Q: The target is a DUF86 domain-containing protein from a Deltaproteobacteria bacterium: MLIIREDQMEVLGNYMLNKFENALVTHLNLYFPEKCEAMGESGVREMIRHGIAQAKSYGIVIEYQVSRYINLMFMLGKDFDTDSALPWASEILLNSSFEGTFAKIETLCRAADTHSK

The starting antibody Fv, with its heavy chain (HC) and light chain (LC) each numbered sequentially, is: VH: DVQLQESGPSLVKPSQTLSLTCSVTGDSITKGQWSWIRKFPGNRLEYMGFVLYNGKTNYNPSLKSRISITRDTSKNQYYLDLNSVTTEDTATYYCANSVLKYWGQGTLVTVSA VL: DIVLTQSPATLSVTPGNSVSLSCRASQSVDLLLHWYQQKSHESPRLLIKYASQRVSGIPSRFSGSGSGTDFTLSINSVETEDFGMYFCQQGFGSTITFGGGTKLEIK

Predicted structure:
């Protein structure tokens, strides 16, 4: 599993984006090998880039939190954030009253874990 | 700050389409989630559906064949159309935003012959 | 659909006493359970979101607890302005649903 410590959180720039993307490809192949094989490396990288852009639209820009967002895409689908069958995803992501994005991501991941049971 | 106001007819005949407008001030409907809820006689609430900032919708399956929620971002308004109404659709209709914090005042719509 | 069962249907209380209102879900909704108050001739007002998070401007006498299937709204030292209907609502299922409500009335 890719471990990005919270105390090392960085805003993604172009140079760091390539490094982050490469680390995520390795992580995603380890934890979602069948999905990664089915879509191929270029497909995995497109999913990562989509996830980075979409997470940023919700204010999620710290690498650790972005990596968790992308894991949810692989668990639930590319567009889980607006999936009509998962109304909790948009509700949580659009909720401005969370104290920072850490609580929002934790709530989102908890709901996803409960959904997958 | 954020205010929502329902408008539309108070009386609709059976088999017609109920059409309501929610006018939003103090925030943009190009952000967030915009909902319709109704309250029946006897104080039962039903969540009808929502439209998201990107135009995607979620509809209550009991209404899915009859309901449409649309928007006009240039007017900052979103709409409810409920087709083929019956007297069982008589209710107070509310518009509301995300996690239902801001509600309109509600409009009573009576369906009768 | 996830069914929310609220109990009691009616709760009579003397102002100054404390009460607890129950909401039970037919299956887990995690923390995605919200509480609303609706007084006569008013729109619903959101009190508590995500089981326990009091909304800004709601008096501290209101509190929420629970997770999964069993949730409680507590009102400490009920005031005369608190009488009315109380609803729970879940946002976890693909169909968003409300409970049937609890009427809080003067004893």
């Amino acid at each position: 599993m890719l471990i990005i410590r919270e105390d090392q959180m960085e805003v993604l720039g172009n140079y760091m984006l390539n490094k982050f993307e490469n680390a995520l490809v390795t992580h995603l192949n380890l934890y979602f090998p069948e999905k990664c094989e089915a879509m191929g490396e270029s497909g995995v990288r497109e999913m990562i880039r989509h996830g980075i852009a979409q997470a940023k639209s919700y204010g999620i820009v710290i690498e650790y939190q972005v990596s968790r967002y992308i894991n949810l895409m692989f668990m639930l689908g590319k567009d889980f954030d607006t999936d009509s069958a998962l109304p909790w995803a948009s509700e949580i992501l659009l909720n401005s009253s969370f104290e920072g994005t850490f609580a929002k991501i934790e709530t989102l991941c908890r709901a996803a874990d409960t959904h997958s049971k | 700050d954020v205010q929502l106001q329902e408008s539309g007819p108070s009386l609709v005949k059976p088999s017609q389409t109920l059409s309501l407008t929610c006018s939003v001030t103090g925030d943009s409907i190009t952000k967030g989630q915009w909902s319709w809820i109704r309250k029946f006689p006897g104080n039962r609430l039903e969540y009808m559906g929502f439209v998201l900032y990107n135009g995607k919708t979620n509809y209550n399956p009991s209404l899915k064949s009859r309901i449409s929620i649309t928007r006009d971002t240039s007017k900052n308004q979103y709409y409810l159309d409920l087709n083929s109404v019956t007297t069982e659709d008589t209710a107070t209709y509310y518009c509301a935003n995300s996690v239902l914090k801001y509600w309109g005042q509600g409009t009573l719509v009576t369906v009768s012959a | 659909d996830i069914v929310l069962t609220q109990s009691p249907a009616t709760l009579s209380v003397t102002p100054g006493n404390s009460v607890s209102l129950s909401c039970r879900a037919s299956q887990s909704v995690d923390l995605l359970l919200h509480w609303y108050q609706q007084k006569s001739h008013e729109s619903p007002r959101l009190l508590i979101k995500y089981a326990s998070q009091r909304v800004s401007g709601i008096p501290s006498r209101f509190s929420g607890s629970g997770s999964g299937t069993d949730f409680t709204l507590s009102i400490n030292s009920v005031e005369t302005e608190d009488f009315g209907m109380y609803f729970c609502q879940q946002g976890f299922g693909s169909t968003i649903t409300f409970g049937g409500g609890t009427k809080l009335e003067i004893k």

A: Every structure and binding outcome here is computed, and none is measured.

Q: HC Q33, in CDR-H1, hydrogen-bonds to target S90. What does Q33R do?

A: It comes out ahead in the prediction and becomes the baseline for comparison. Arginine keeps the S90 bond, adds one to the backbone of target P87, and lies against target E91, forming a salt bridge. Its reach and positive charge probably suit this acidic spot.

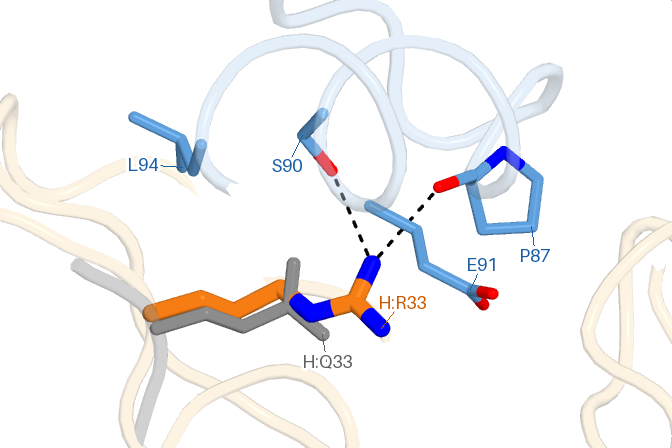
HC Q33R near target P87, S90 and E91, with the old side chain gray, the new one orange and target residues blue. Here and below, any dashes link polar atoms that lie close in one sampled model; some don't hold up in repeat predictions, and the text doesn't count them.

Q: With HC R33 engaging target P87, S90 and E91, how does R33Y fare?

A: It is a large predicted loss, with no reliable placement of the antibody. Tyrosine cannot form the salt bridge, and its rigid ring may fit poorly. Arginine stays.

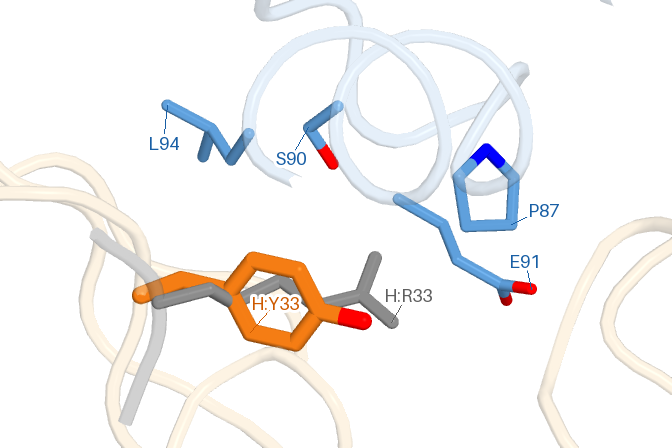
HC R33Y, laid onto the baseline pose, near target P87, S90 and E91.

Q: LC F92, in CDR-L3, rests against target W88, A111, T114 and H115. What about F92Y?

A: This mutant falls far behind in the prediction. Tyrosine gains a hydrogen bond to the H115 backbone but loses A111. The hydroxyl may shift the ring unfavorably, though the contacts hardly explain so large a drop.

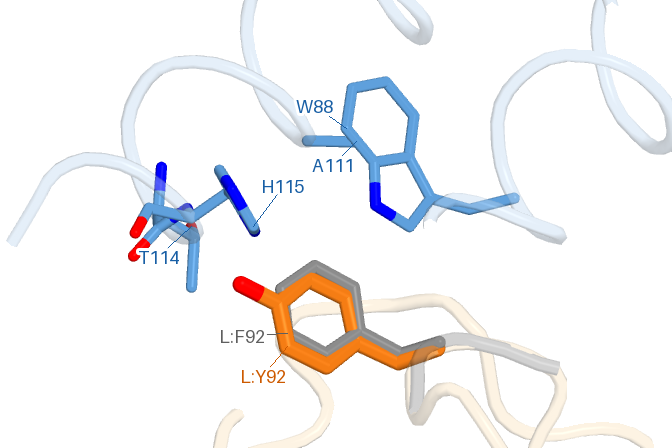
LC F92Y with target W88, A111, T114 and H115.

Q: HC V99, in CDR-H3, sits against target N95 in the baseline. What happens with V99G?

A: The prediction is about level, so valine stays. Glycine makes no lasting target contact, and HC N54 loses touch with target T82. Neither contact seems to contribute much.

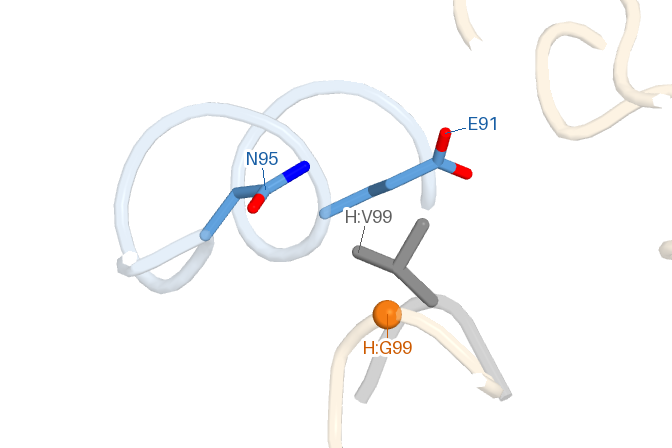
HC V99G near target E91 and N95.

Q: LC I96, also in a third CDR loop, leans on target P87. How does I96F compare?

A: It underperforms in silico. The ring reaches target P87 and E91, but HC R33 loses its hydrogen bonds to target P87 and S90, and LC D30 loses its bond to target T114. The added bulk probably disturbs the arginine's position.

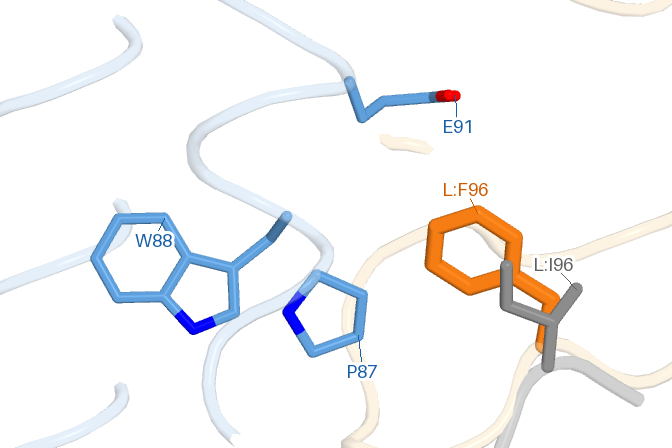
LC I96F with target P87, W88 and E91.

Q: Back at HC V99, which contacts target N95, what does V99A give?

A: There is no appreciable predicted change, and the baseline stands. Alanine only grazes N95, and HC N54 again leaves target T82. As with glycine, trimming this side chain appears to cost little.

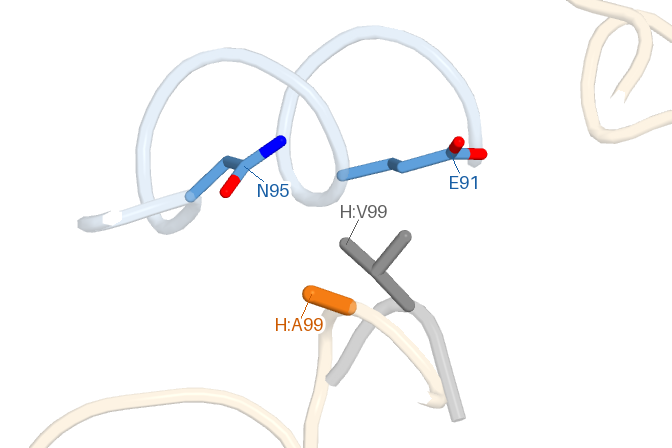
HC V99A beside target E91 and N95.

Q: LC H34, in CDR-L1, touches and hydrogen-bonds to target E91. What is the effect of H34L?

A: The mutant is expected to be a much weaker binder, and its position on the target is uncertain. Leucine cannot hydrogen-bond through its side chain, so it probably leaves the glutamate short of a polar partner.

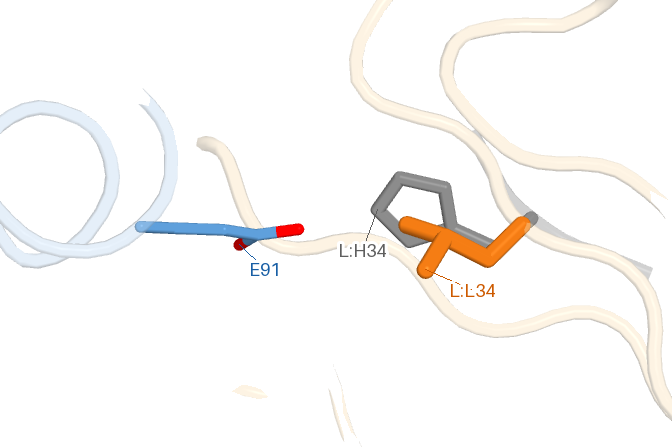
LC H34L and target E91.

Q: HC G32, in CDR-H1, just brushes target L94. And G32N?

A: That is a predicted gain, and N32 joins the baseline. Asparagine also only brushes L94, so the contacts do not explain the result. An effect on loop shape is one possibility.

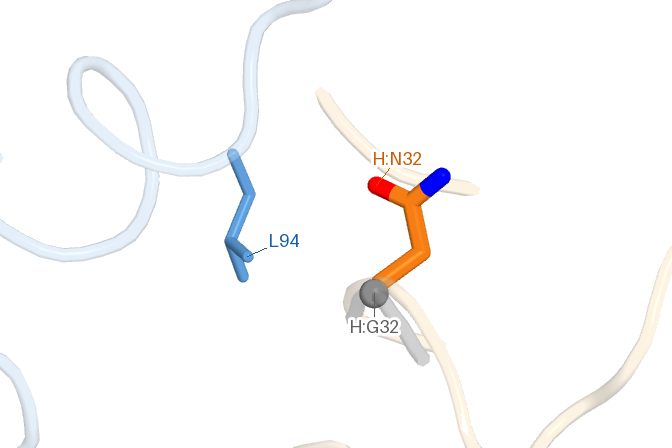
HC G32N next to target L94.

Q: HC L52, in CDR-H2, nestles against target T82 and S90. How does L52W do?

A: It underperforms badly in silico, yielding no dependable bound arrangement. Tryptophan may be too large for the space between the target's T82 loop and the helix bearing S90.

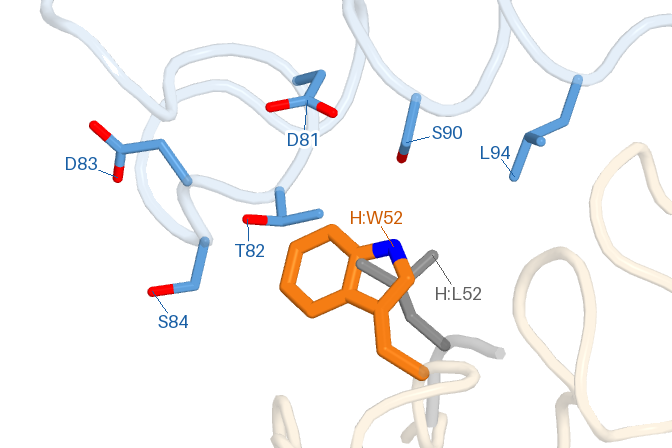
HC L52W among target T82, S84, S90 and L94.

Q: LC L32, in CDR-L1, lies against target W88 and I92. What comes of L32I?

A: This one outperforms the baseline in silico and is carried forward. Isoleucine touches the same residues, so the contacts offer no clear cause. Branching closer to the backbone may fit this hydrophobic patch better.

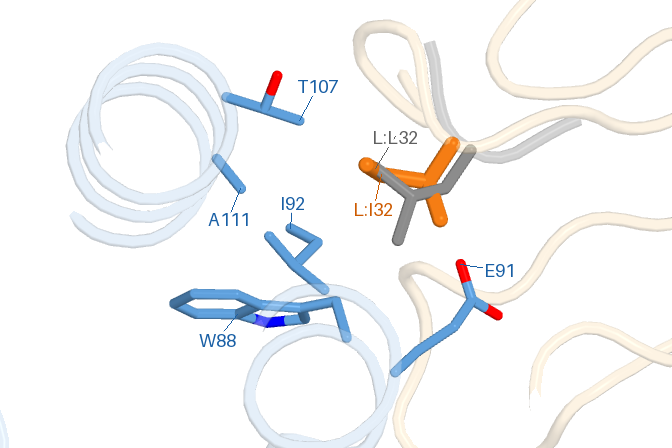
LC L32I with target W88, I92 and A111.

Q: Consider HC L52R, HC S98D and LC F92M together. HC L52 contacts target T82 and S90, HC S98 skims target L94 and N95, and LC F92 meets target W88, A111, T114 and H115. What is the result?

A: The combination comes out far behind in the prediction, without a trustworthy model of the complex. It puts a charge in place of a packing leucine, adds an acid near an acidic surface and removes an aromatic ring. Any of these could hurt, and none can be singled out.

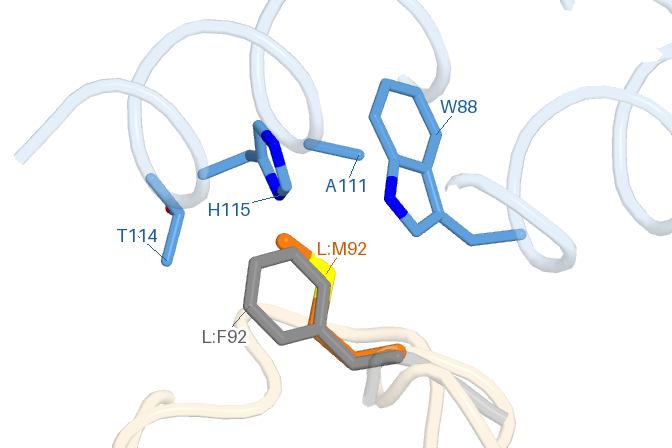
LC F92M with target W88, A111, T114 and H115.

Q: Another mutant combines LC D30K, K49E and T95P. LC D30 touches target R110 and hydrogen-bonds to target T114, framework residue LC K49 bonds to target S97, and LC T95 has no persistent contact. How does it fare?

A: It is expected to be a stronger binder, and all three substitutions enter the baseline. LC K30 rests on target A111 and bonds to the backbone of target D113, LC E49 bonds to target N95, and LC P95 makes no steady contact.

Elsewhere, LC I32 picks up target A111 and LC S94 picks up target P87. HC K56 moves its hydrogen bond to the backbone of target T82, while HC F50 and L52 ease away from target P87 and S90, respectively. The antibody seems to settle a little differently, perhaps helped by proline stiffening CDR-L3, but the credit belongs to the set.

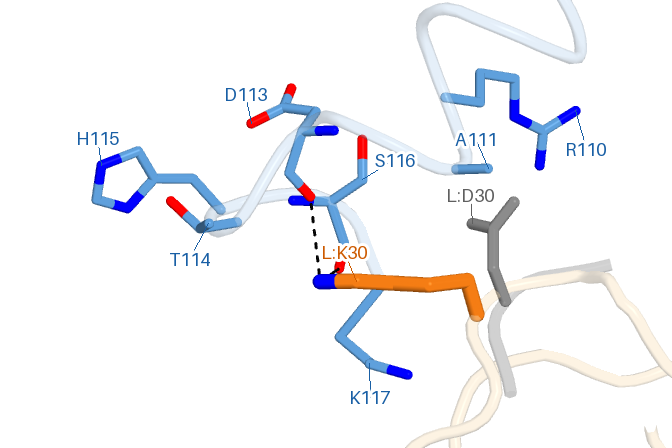
LC D30K near target R110, A111, D113 and T114.

Q: HC R33 still bonds to target P87 and S90 and pairs with target E91. What about R33L?

A: Leucine brings a predicted loss. It touches S90 and E91 but makes no polar bonds, and LC H34 and Y50 lose their hydrogen bonds to E91 too. Arginine may hold the glutamate where the LC can reach it.

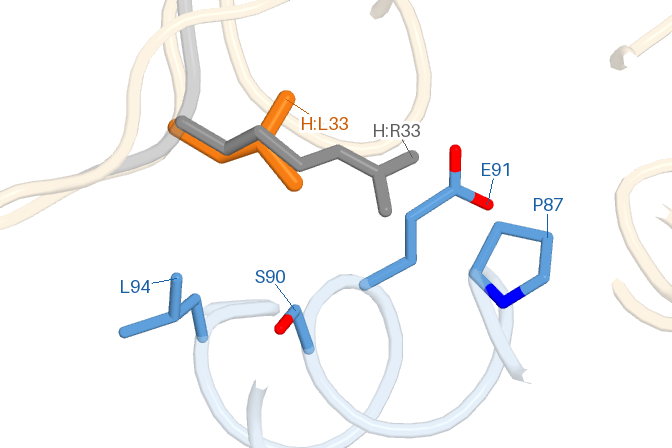
HC R33L with target P87, S90 and E91.

Q: LC Y50, in CDR-L2, hydrogen-bonds to target E91 and N95 and lies against target I92, F98 and T107. What does Y50W do?

A: It trails the baseline by a wide margin in the prediction. Tryptophan touches E91, I92 and F98, but the hydrogen bonds and the T107 contact vanish, as does the salt bridge from HC R33. LC K30 trades target A111 for T114, and LC F92 regains target H115. Those additions apparently cannot make up for the disrupted network around E91.

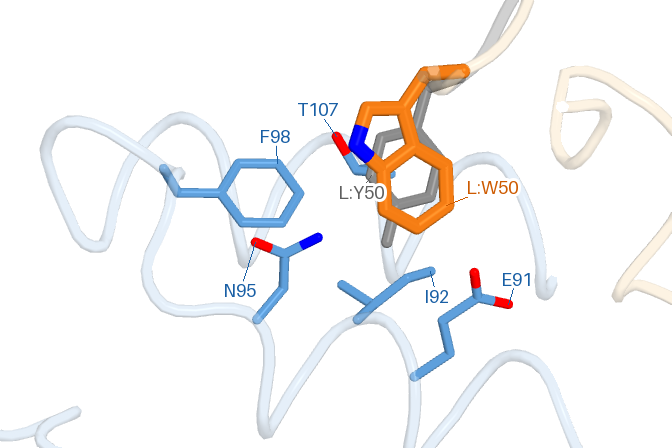
LC Y50W with target E91, I92, N95, F98 and T107.

Q: Take HC N32Y, HC K56Y and LC F92L at once. HC N32 grazes target L94, HC K56 touches target T82 and bonds to its backbone, and LC F92 rests on target W88. How do they compare with the baseline?

A: Together they make a large predicted loss. Each new residue keeps the same neighbor, but HC Y56 lacks the backbone bond. That loss, or the missing ring against W88, could contribute, though their effects cannot be separated from each other or from HC N32Y.

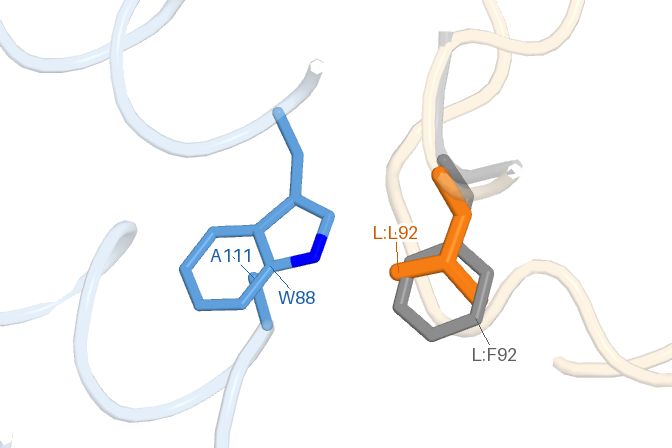
LC F92L beside target W88 and A111.

Q: LC I32 now contacts target W88 and A111. What happens with I32V?

A: The two are roughly tied in silico, and isoleucine stays. Valine keeps W88 and gives up A111, which suggests that W88 is the more important partner.

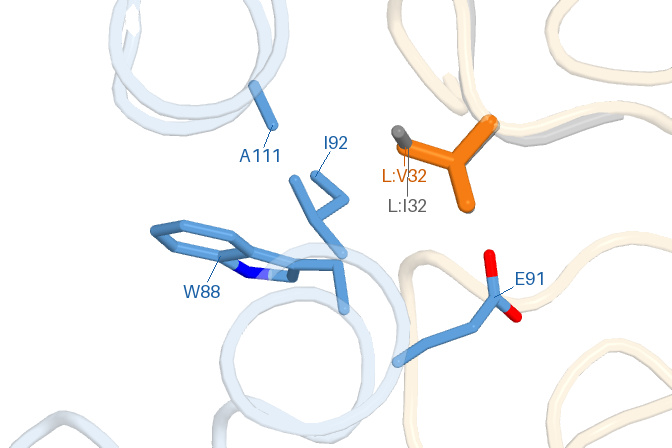
LC I32V near target W88, I92 and A111.

Q: What about HC F50M, HC N54R and LC S94W combined? HC F50 and N54 lightly touch target S90 and T82, respectively, and LC S94 sits against target P87.

A: The mutant is expected to be a weaker binder. HC M50 skims P87, HC R54 finds no stable partner, and LC W94 still meets P87. HC K56 fits less closely against T82, as does LC H34 against target E91. The changes seem to loosen existing contacts without adding useful ones, but which is responsible is unclear.

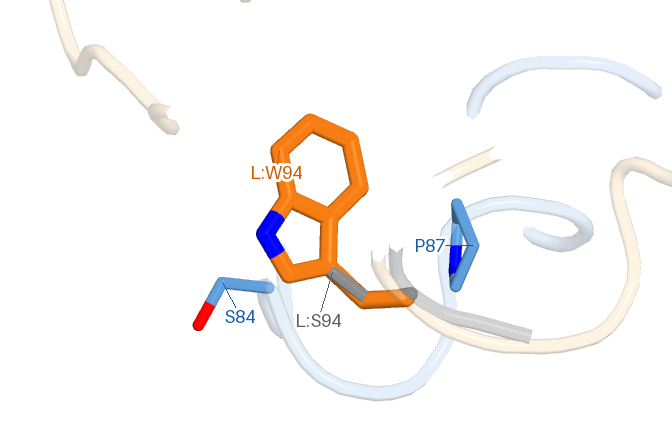
LC S94W near target S84 and P87.

Q: HC R33 has its bonds to target P87 and S90 and its salt bridge to target E91. How does R33S do?

A: It comes out behind in the prediction. Serine merely grazes target L94, LC Y50 loses its bond to E91, and LC H34 sits less snugly against that residue. Serine is polar, but probably too short, and it lacks the charge.

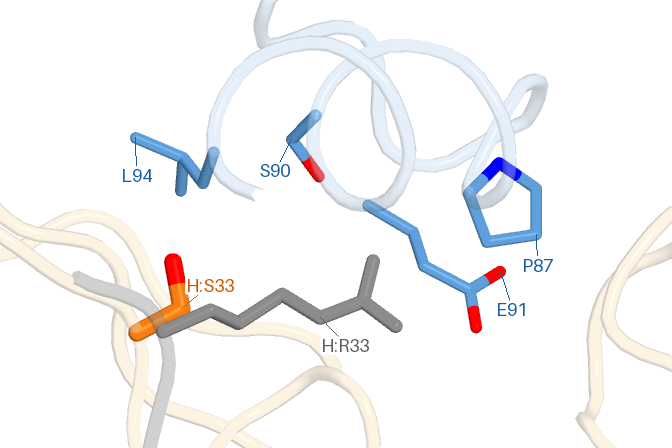
HC R33S with target P87, S90, E91 and L94.

Q: Which design is best overall?

A: The baseline carrying HC G32N and Q33R with LC D30K, L32I, K49E and T95P. It is far ahead of the start in the prediction, with a confidently modelled interface. Its sequence is: VH: DVQLQESGPSLVKPSQTLSLTCSVTGDSITKNRWSWIRKFPGNRLEYMGFVLYNGKTNYNPSLKSRISITRDTSKNQYYLDLNSVTTEDTATYYCANSVLKYWGQGTLVTVSA VL: DIVLTQSPATLSVTPGNSVSLSCRASQSVKLILHWYQQKSHESPRLLIEYASQRVSGIPSRFSGSGSGTDFTLSINSVETEDFGMYFCQQGFGSPITFGGGTKLEIK

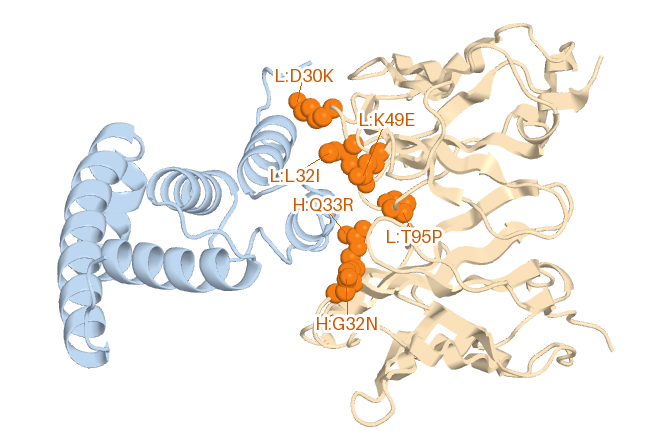
The whole final complex, with the target pale blue, the binder pale orange and side chains that differ from the start as orange spheres.

Q: What does this target want from a binder?

A: Above all, the predictions favor polar partners around target E91. These are a long, positive arginine at HC 33, which also reaches target P87 and S90, a hydrogen-bonding histidine at LC 34, and tyrosine at LC 50, which also bonds to target N95.

Against target W88, they favor phenylalanine at LC 92 and a beta-branched isoleucine or valine at LC 32. Moderate aliphatic side chains suit HC 52, by target T82, and LC 96, by target P87. Asparagine at HC 32 helps for unclear reasons, while LC K30, E49 and P95 are supported only as a group. HC 99 tolerates smaller residues.

The predictions argue against removing any of E91's polar partners and against adding bulk at HC 52 or LC 50, 92 and 96, even when the larger side chain makes a new contact.